# Side-chain replacements in an antibody Fv against UPF0235 protein GH146_00215

The binder, an antibody Fv, covered a surface of strands and loops on UPF0235 protein GH146_00215, where acidic side chains lay beside small hydrophobic patches. The structures and the effect of every sequence change were computed, not measured.

Target: MRLQETAQGVVLDVYVKPNSKEFRLELDEGELVVLCREAPVKGKVNKELLKKFSRLFGRKVELVSGFTSRQKKFLISDIEVDEVNRILASASNTR

Starting design: VH: EVQLLESGGGLVQPGGSLRLSCAASGFISSFRVMNWVRQAPGKGLEWVSSIRIGSGRTYYADSVKGRFTISRDNSKNTLYLQMNSLRAEDTAVYYCAGVGRETNEEVWGQGTTVTVSS VL: DIQMTQSPSSLSASVGDRVTITCRSSQRVGDNVNWYQQKPGKAPKLLIFVNNKLQSGVPSRFRGSGSETDFTLTISGLQPEDSATYYCQQDDGSSYTFGGGTKVEIK

Folding the sequences together gives this model.
Amino acid sequence: MRLQETAQGVVLDVYVKPNSKEFRLELDEGELVVLCREAPVKGKVNKELLKKFSRLFGRKVELVSGFTSRQKKFLISDIEVDEVNRILASASNTR
Amino acid sequence: EVQLLESGGGLVQPGGSLRLSCAASGFISSFRVMNWVRQAPGKGLEWVSSIRIGSGRTYYADSVKGRFTISRDNSKNTLYLQMNSLRAEDTAVYYCAGVGRETNEEVWGQGTTVTVSS
Amino acid sequence: DIQMTQSPSSLSASVGDRVTITCRSSQRVGDNVNWYQQKPGKAPKLLIFVNNKLQSGVPSRFRGSGSETDFTLTISGLQPEDSATYYCQQDDGSSYTFGGGTKVEIK
């Protein structure tokens, strides 16, 4: 799982599986895999991810790269890397 | 808006020491990261040192590592740069800058001048 | 420390021109490059962060692009107030190295 700390927040690298029955986070040998309900068309997956991550982290979330790719990078603003790790660990354990 | 004001610059001989201060007009905890950035006369910007205000983790450019120490005092809302073993190439205007929590706005001071000369 | 090689060192252009400034890092830095503007006698101003995110209050004629080692700042429709020196900066979480700068002058 790639987390990159910056002055503005944390850049999160994820692999996305669309068309899933539920939204879910999985930590797979250090890689963050995100199961999304939406189909991979017309930015619907990106919209779902932005909404869910913003709610999960309680911060502004923006797509940095991977608009049309399953491998995506997001900037989570105004957060520290240790807090991102804590939130991800909690969310993947609960689901 | 929190403002930043540097002080402590001056003329110092090689090998000497100087302590720069950067006073915040509000809470220093309103920043996520604070930086010292310097600019020699007629030259480009050079990053010197950073501190993450929450964790207290510090970082230094290779050119100053072992000689300079960044620190802060939250109760005084002040950032410091302790500069030891000063060299002529440390001559510059020293800026402090902060990245605001929540807004990600950057705030810069006006700079303070350090001159290292015999 | 990561080295940031910026080019050109200076350029001269007319109002309305499209201007391109490039920056190359000595190591892969992902998308973690910022762009700054500095006018004489003033502190630097952040324009773009994390490669392509425009800072609040910055005109949309400024655009950042690139990835990994090669980055570009583009100014589309150069304005008189854009006369300044521009710096790239990498931000790998533990260092914040600036490029050497590009002075942009209006003809």

Numbering is sequential along each chain. Binder residues are marked VH or VL, and unmarked residues belong to the target. Each step was compared with the parent sequence, the best design up to that point.

## 1. VH R52S/V99Y and VL N52P

VH Arg52 in CDR-H2 formed salt bridges with Glu5 and Glu80, VH Val99 in CDR-H3 touched Ala7, and VL Asn52 in CDR-L2 hydrogen-bonded to the Val64 backbone. With these replacements present, the predicted hold on the target loosened greatly. No reliable complex emerged, although lost charge pairing and crowding near Ala7 were plausible causes.

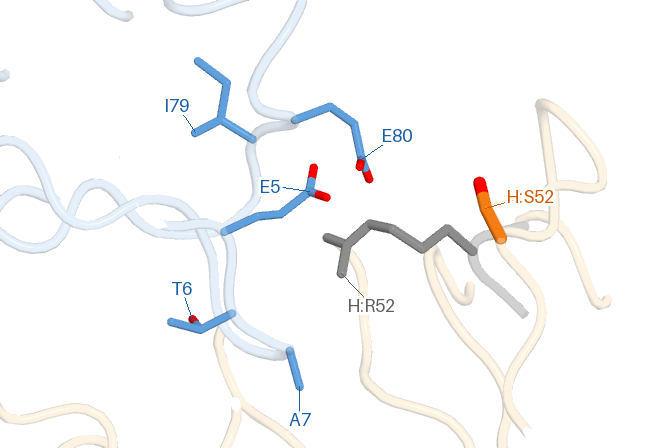
VH R52S overlaid on the parent pose near Glu5 and Glu80, with the old side chain gray, the new one orange and target residues blue. These views use one predicted model apiece and draw its polar contacts as dashes; the text counts only contacts that most of the models share.

## 2. VH R52F/N104R and VL V50E

Besides VH Arg52, this step altered VH Asn104 in CDR-H3, which hydrogen-bonded to the Gln8 backbone, and VL Val50 in CDR-L2, which rested on Val64 and Leu75. Predicted affinity fell sharply. The binding mode was uncertain, but a carboxylate would probably suit that hydrophobic patch poorly.

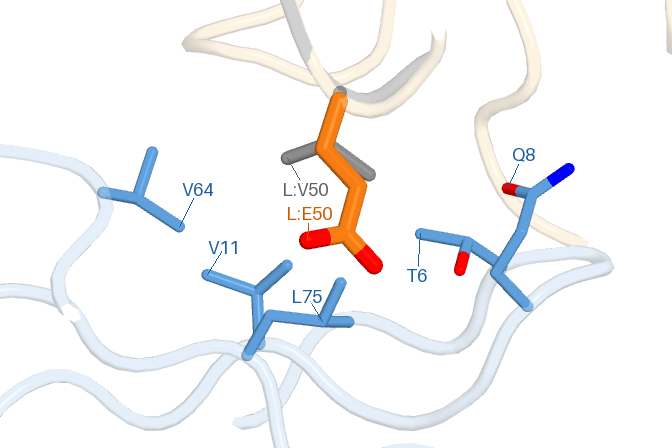
VL V50E overlaid on the parent pose near Val64 and Leu75.

## 3. VH Y59W and VL D31L/F49L

VH Tyr59 had no stable contact, VL Asp31 in CDR-L1 paired with Lys73, and framework residue VL Phe49 lay against Gln8 and Leu75. Modelled binding was far weaker than the parent's. Without a dependable pose, the loss could not be traced to one replacement.

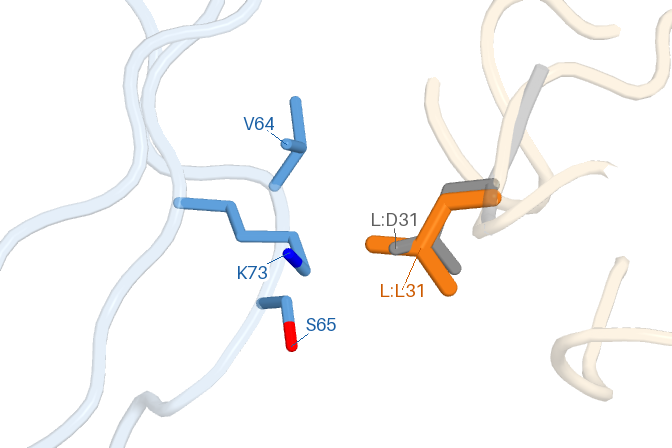
VL D31L beside Val64, Ser65 and Lys73.

## 4. VH R32K/V99L/E102Y

VH Arg32 in CDR-H1 paired with Asp78 and hydrogen-bonded to the Ala7 backbone. VH Val99 touched Ala7, and the VH Glu102 backbone bonded to Asp78. The replacements were expected to lower affinity.

VH Lys32 contacted only Gln8, VH Leu99 covered Ala7 and Gln8, and VH Tyr102 merely grazed Asp78. VH Asn104 also lost Gln8. Lysine kept the charge but perhaps could not reproduce arginine's spread of hydrogen bonds.

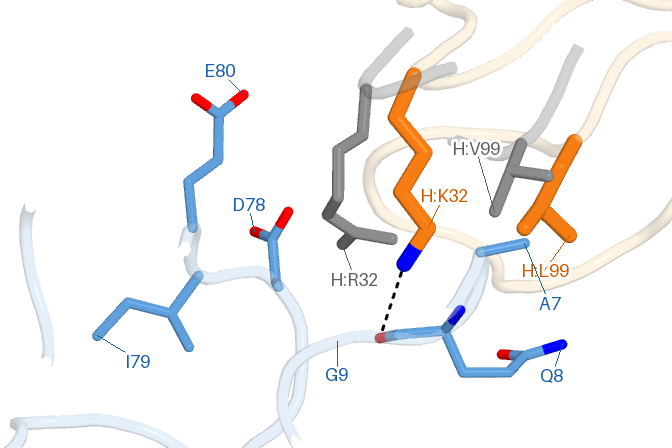
VH R32K/V99L near Ala7, Gln8 and Asp78.

## 5. VL N32G

VL Asn32 in CDR-L1 hydrogen-bonded to Gln4. Replacing it with glycine made predicted binding stronger, and the variant became the parent sequence.

VL Gly32 scarcely reached Gln4, but the VL Asp31 backbone now bonded to it, and VH Val33 gained contact with Ala7. Removing the side chain may have let the loop settle more favorably against the target.

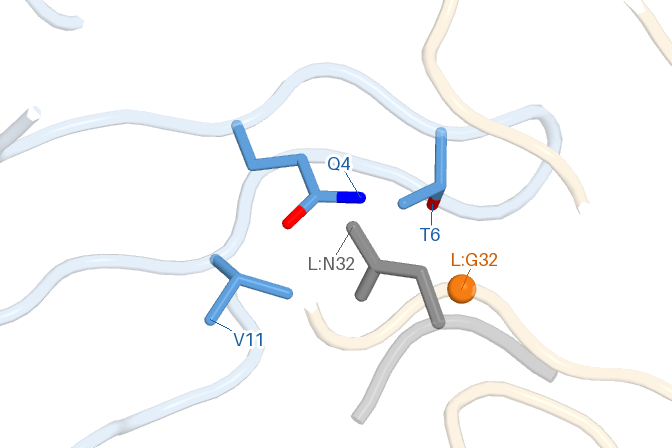
VL N32G near Gln4, Thr6 and Val11.

## 6. VH R52S/E102D/N104D

VH Arg52 paired with Glu5 and Glu80, while VH Glu102 and VH Asn104 hydrogen-bonded to Asp78 and Gln8, respectively. Predicted affinity for the variant dropped steeply. No trustworthy pose was obtained. Removing a positive charge and adding a negative one probably disfavored this acidic surface.

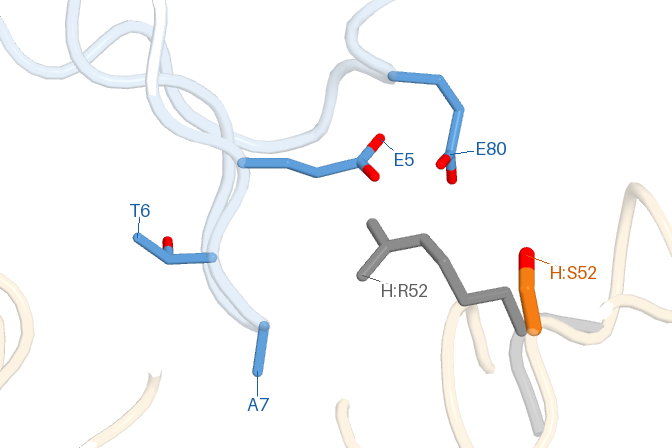
VH R52S overlaid on the parent pose near Glu5 and Glu80.

## 7. VH R52F

VH Arg52, with its salt bridges to Glu5 and Glu80, was replaced alone. With phenylalanine present, the modelled hold on the target loosened.

The ring only brushed Glu80, and VH Arg32 no longer packed against Asp78. A side chain with neither charge nor hydrogen-bond donors apparently served these carboxylates poorly.

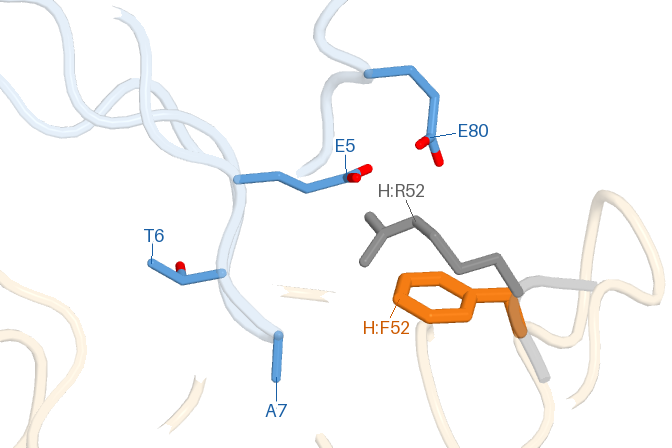
VH R52F near Glu5 and Glu80.

## 8. VH N104L and VL D31L/D92N

VH Asn104 bonded to the Gln8 backbone, VL Asp31 paired with Lys73, and VL Asp92 in CDR-L3 lay at the fringe of Gln4 and Glu5. Predicted affinity rose, and all three replacements were carried forward.

VH Leu104 packed against Gln8 and Ser77. VL Leu31 lay on Val64 and Lys73 and kept the backbone bond to Gln4, while VL Asn92 remained marginal. Nonpolar packing and reduced negative charge may have outweighed the lost polar contacts. VL D31L had also appeared in step 3, so its effect depended on context or was masked in one of the combinations.

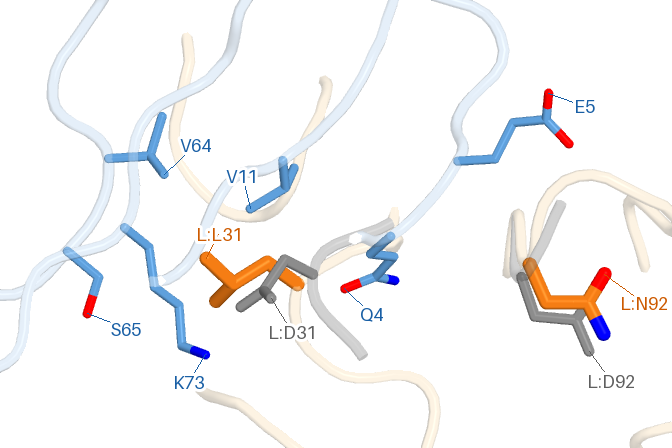
VL D31L/D92N near Gln4, Glu5, Val64 and Lys73.

## 9. VH L104V and VL L31F/N34Q/F49L

VH Leu104 covered Gln8 and Ser77, and VL Leu31 contacted Gln4, Val64 and Lys73. VL Asn34 grazed Gln8, and VL Phe49 touched Gln8 and Leu75. Computed binding was much weaker than the parent's.

VH Val104 and VL Gln34 made no stable contacts, and VL Leu49 lost Leu75. VL Phe31 packed on Gln4, Val11 and Lys73 but lacked the backbone bond. The smaller side chains at VH 104 and VL 49 probably left the interface underfilled.

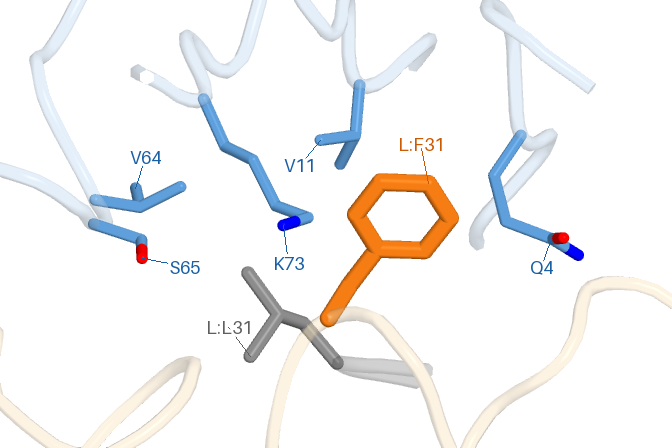
VL L31F near Gln4, Val11 and Lys73.

## 10. VH R52N/S55T and VL K53R

VH Arg52 bridged Glu5 and Glu80, and VH Ser55 had no stable contact. VL Lys53 in CDR-L2 paired with Glu62, touched Val64 and bonded to the Leu63 backbone. The replacements were expected to leave affinity about intact, and the parent was retained.

VH Asn52 hydrogen-bonded to Glu80, which VH Thr55 also touched. VL Arg53 kept Glu62 and Val64. VH Arg32 switched its salt bridge from Asp78 to Glu5, possibly compensating for the missing arginine.

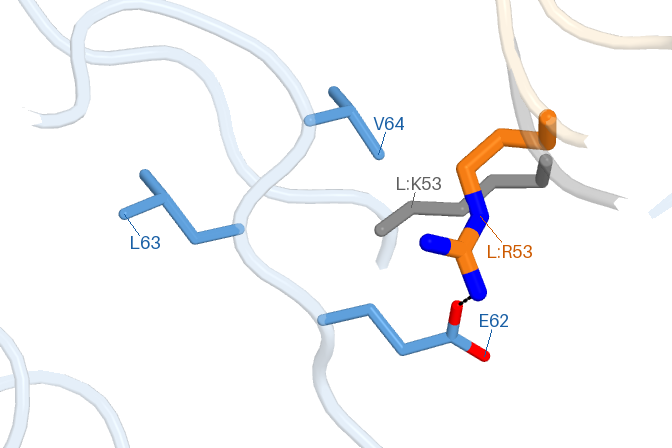
VL K53R beside Glu62, Leu63 and Val64.

## 11. VH R52F and VL G93M/Y96F

VH Arg52 again paired with both glutamates. In CDR-L3, VL Gly93 shared a backbone hydrogen bond with Glu5, and VL Tyr96 grazed Ala7. The combination made predicted binding weaker.

VH Phe52 touched Glu5 without pairing, VL Met93 lost the backbone bond, and VL Phe96 stayed marginal. VH Arg32 and VH Glu102 both released Asp78. Step 7 suggested that VH R52F explained at least part of the decline.

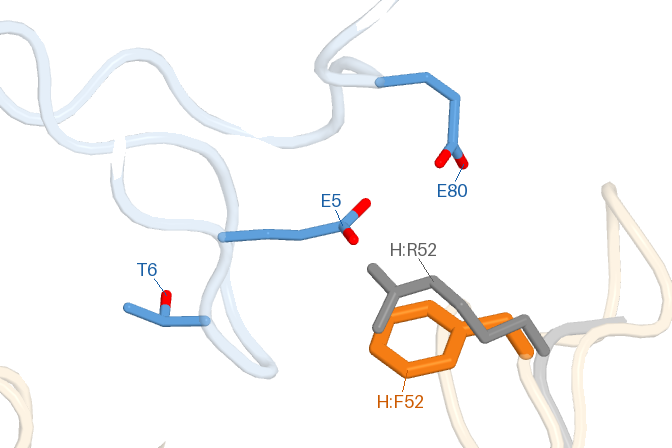
VH R52F near Glu5, Thr6 and Glu80.

## 12. VH R52V/L104P and VL F49Y

VH Arg52 engaged the glutamates, while VH Leu104 and VL Phe49 both packed against Gln8. Predicted affinity went down markedly. No convincing pose emerged, but valine could not hydrogen-bond to Glu80 through its side chain, and proline may have distorted CDR-H3.

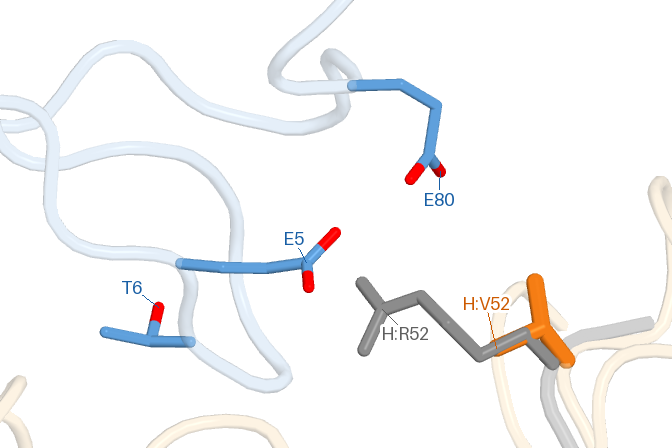
VH R52V overlaid on the parent pose near Glu5 and Glu80.

## 13. VH R52N/G54V and VL K53R/S94K

VH Arg52 paired with Glu5 and Glu80, and VL Lys53 with Glu62. Neither VH Gly54 nor VL Ser94 made stable contact. With these replacements present, the predicted hold tightened, and the variant became the parent sequence.

As in step 10, VH Asn52 bonded to Glu80, VL Arg53 paired with Glu62, and VH Arg32 turned to Glu5. VH Val54 and VL Lys94 only skirted Glu80 and Glu5, respectively, so direct contacts did not explain the gain. The added positive charge may have helped.

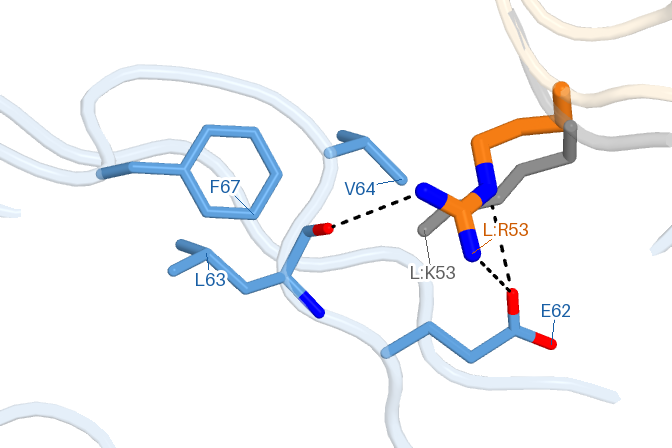
VL K53R beside Glu62, Val64 and Phe67.

## 14. VL V29I

VL Val29 in CDR-L1 lay at the edge of Gln4. With isoleucine there, predicted affinity held steady, and the parent was retained. VL Ile29 gained a backbone hydrogen bond to Gln4, which apparently added little.

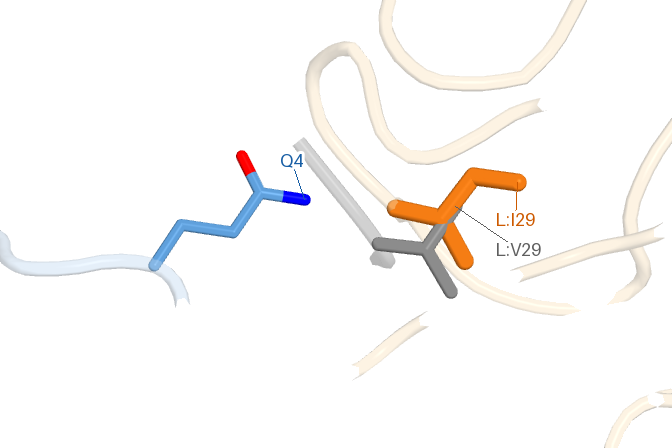
VL V29I beside Gln4.

## 15. VH I53M and VL V29I/N51A

VH Ile53 and VL Asn51 had no stable contacts, and VL Val29 grazed Gln4. Modelled binding was on par with the parent's, and nothing was carried forward.

VH Met53 and VL Ala51 also stayed clear of the target, which probably explained the tolerance. VL Ile29 again bonded to Gln4, while VH Arg32 lost its salt bridge with Glu5.

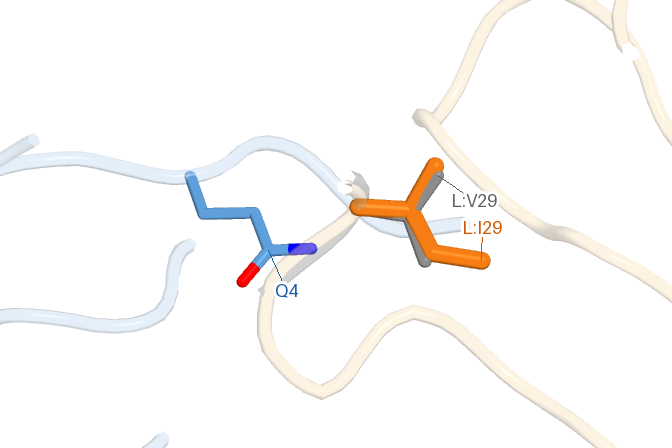
VL V29I near Gln4 in the combined variant.

## Final design and requirements of the target

The best design came from step 13 and carried VH R52N/G54V/N104L and VL D31L/N32G/K53R/D92N/S94K. It was predicted to bind far better than the start, with a confidently modelled interface.

Final design: VH: EVQLLESGGGLVQPGGSLRLSCAASGFISSFRVMNWVRQAPGKGLEWVSSINIVSGRTYYADSVKGRFTISRDNSKNTLYLQMNSLRAEDTAVYYCAGVGRETLEEVWGQGTTVTVSS VL: DIQMTQSPSSLSASVGDRVTITCRSSQRVGLGVNWYQQKPGKAPKLLIFVNNRLQSGVPSRFRGSGSETDFTLTISGLQPEDSATYYCQQDNGKSYTFGGGTKVEIK

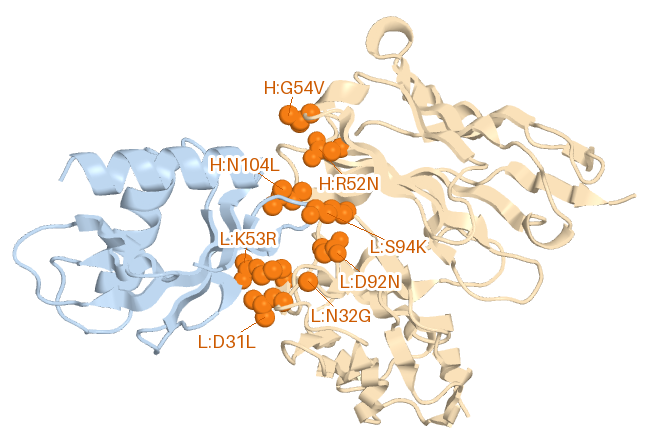
The final complex, with the target pale blue, the binder pale orange and side chains that differ from the start as orange spheres.

The predictions favored positive or hydrogen-bond-donating side chains opposite the target's acids. VH Arg32 was central, pairing with Glu5 and Glu80 and bonding to the Thr6, Ala7 and Ile79 backbones. VH Arg57, VH Arg101 and VL Arg53 paired with Asp82, Asp78 and Glu62, respectively. VH 52 accepted arginine or asparagine, whereas every variant with serine, valine or phenylalanine there fared worse.

Around Ala7 and Gln8, the favored design packed VH Val33, VH Val99, VH Leu104 and VL Phe49, with VL Val50 on Val64 and VL Leu31 on Lys73. Glycine was preferred to asparagine at VL 32, while VL Gly93, VL Asp91 and VL Asn52 bonded to the target's backbone.

The predictions argued against added acids, smaller side chains at VH 104 or VL 49, and lysine at VH 32, although these were seen only in combinations.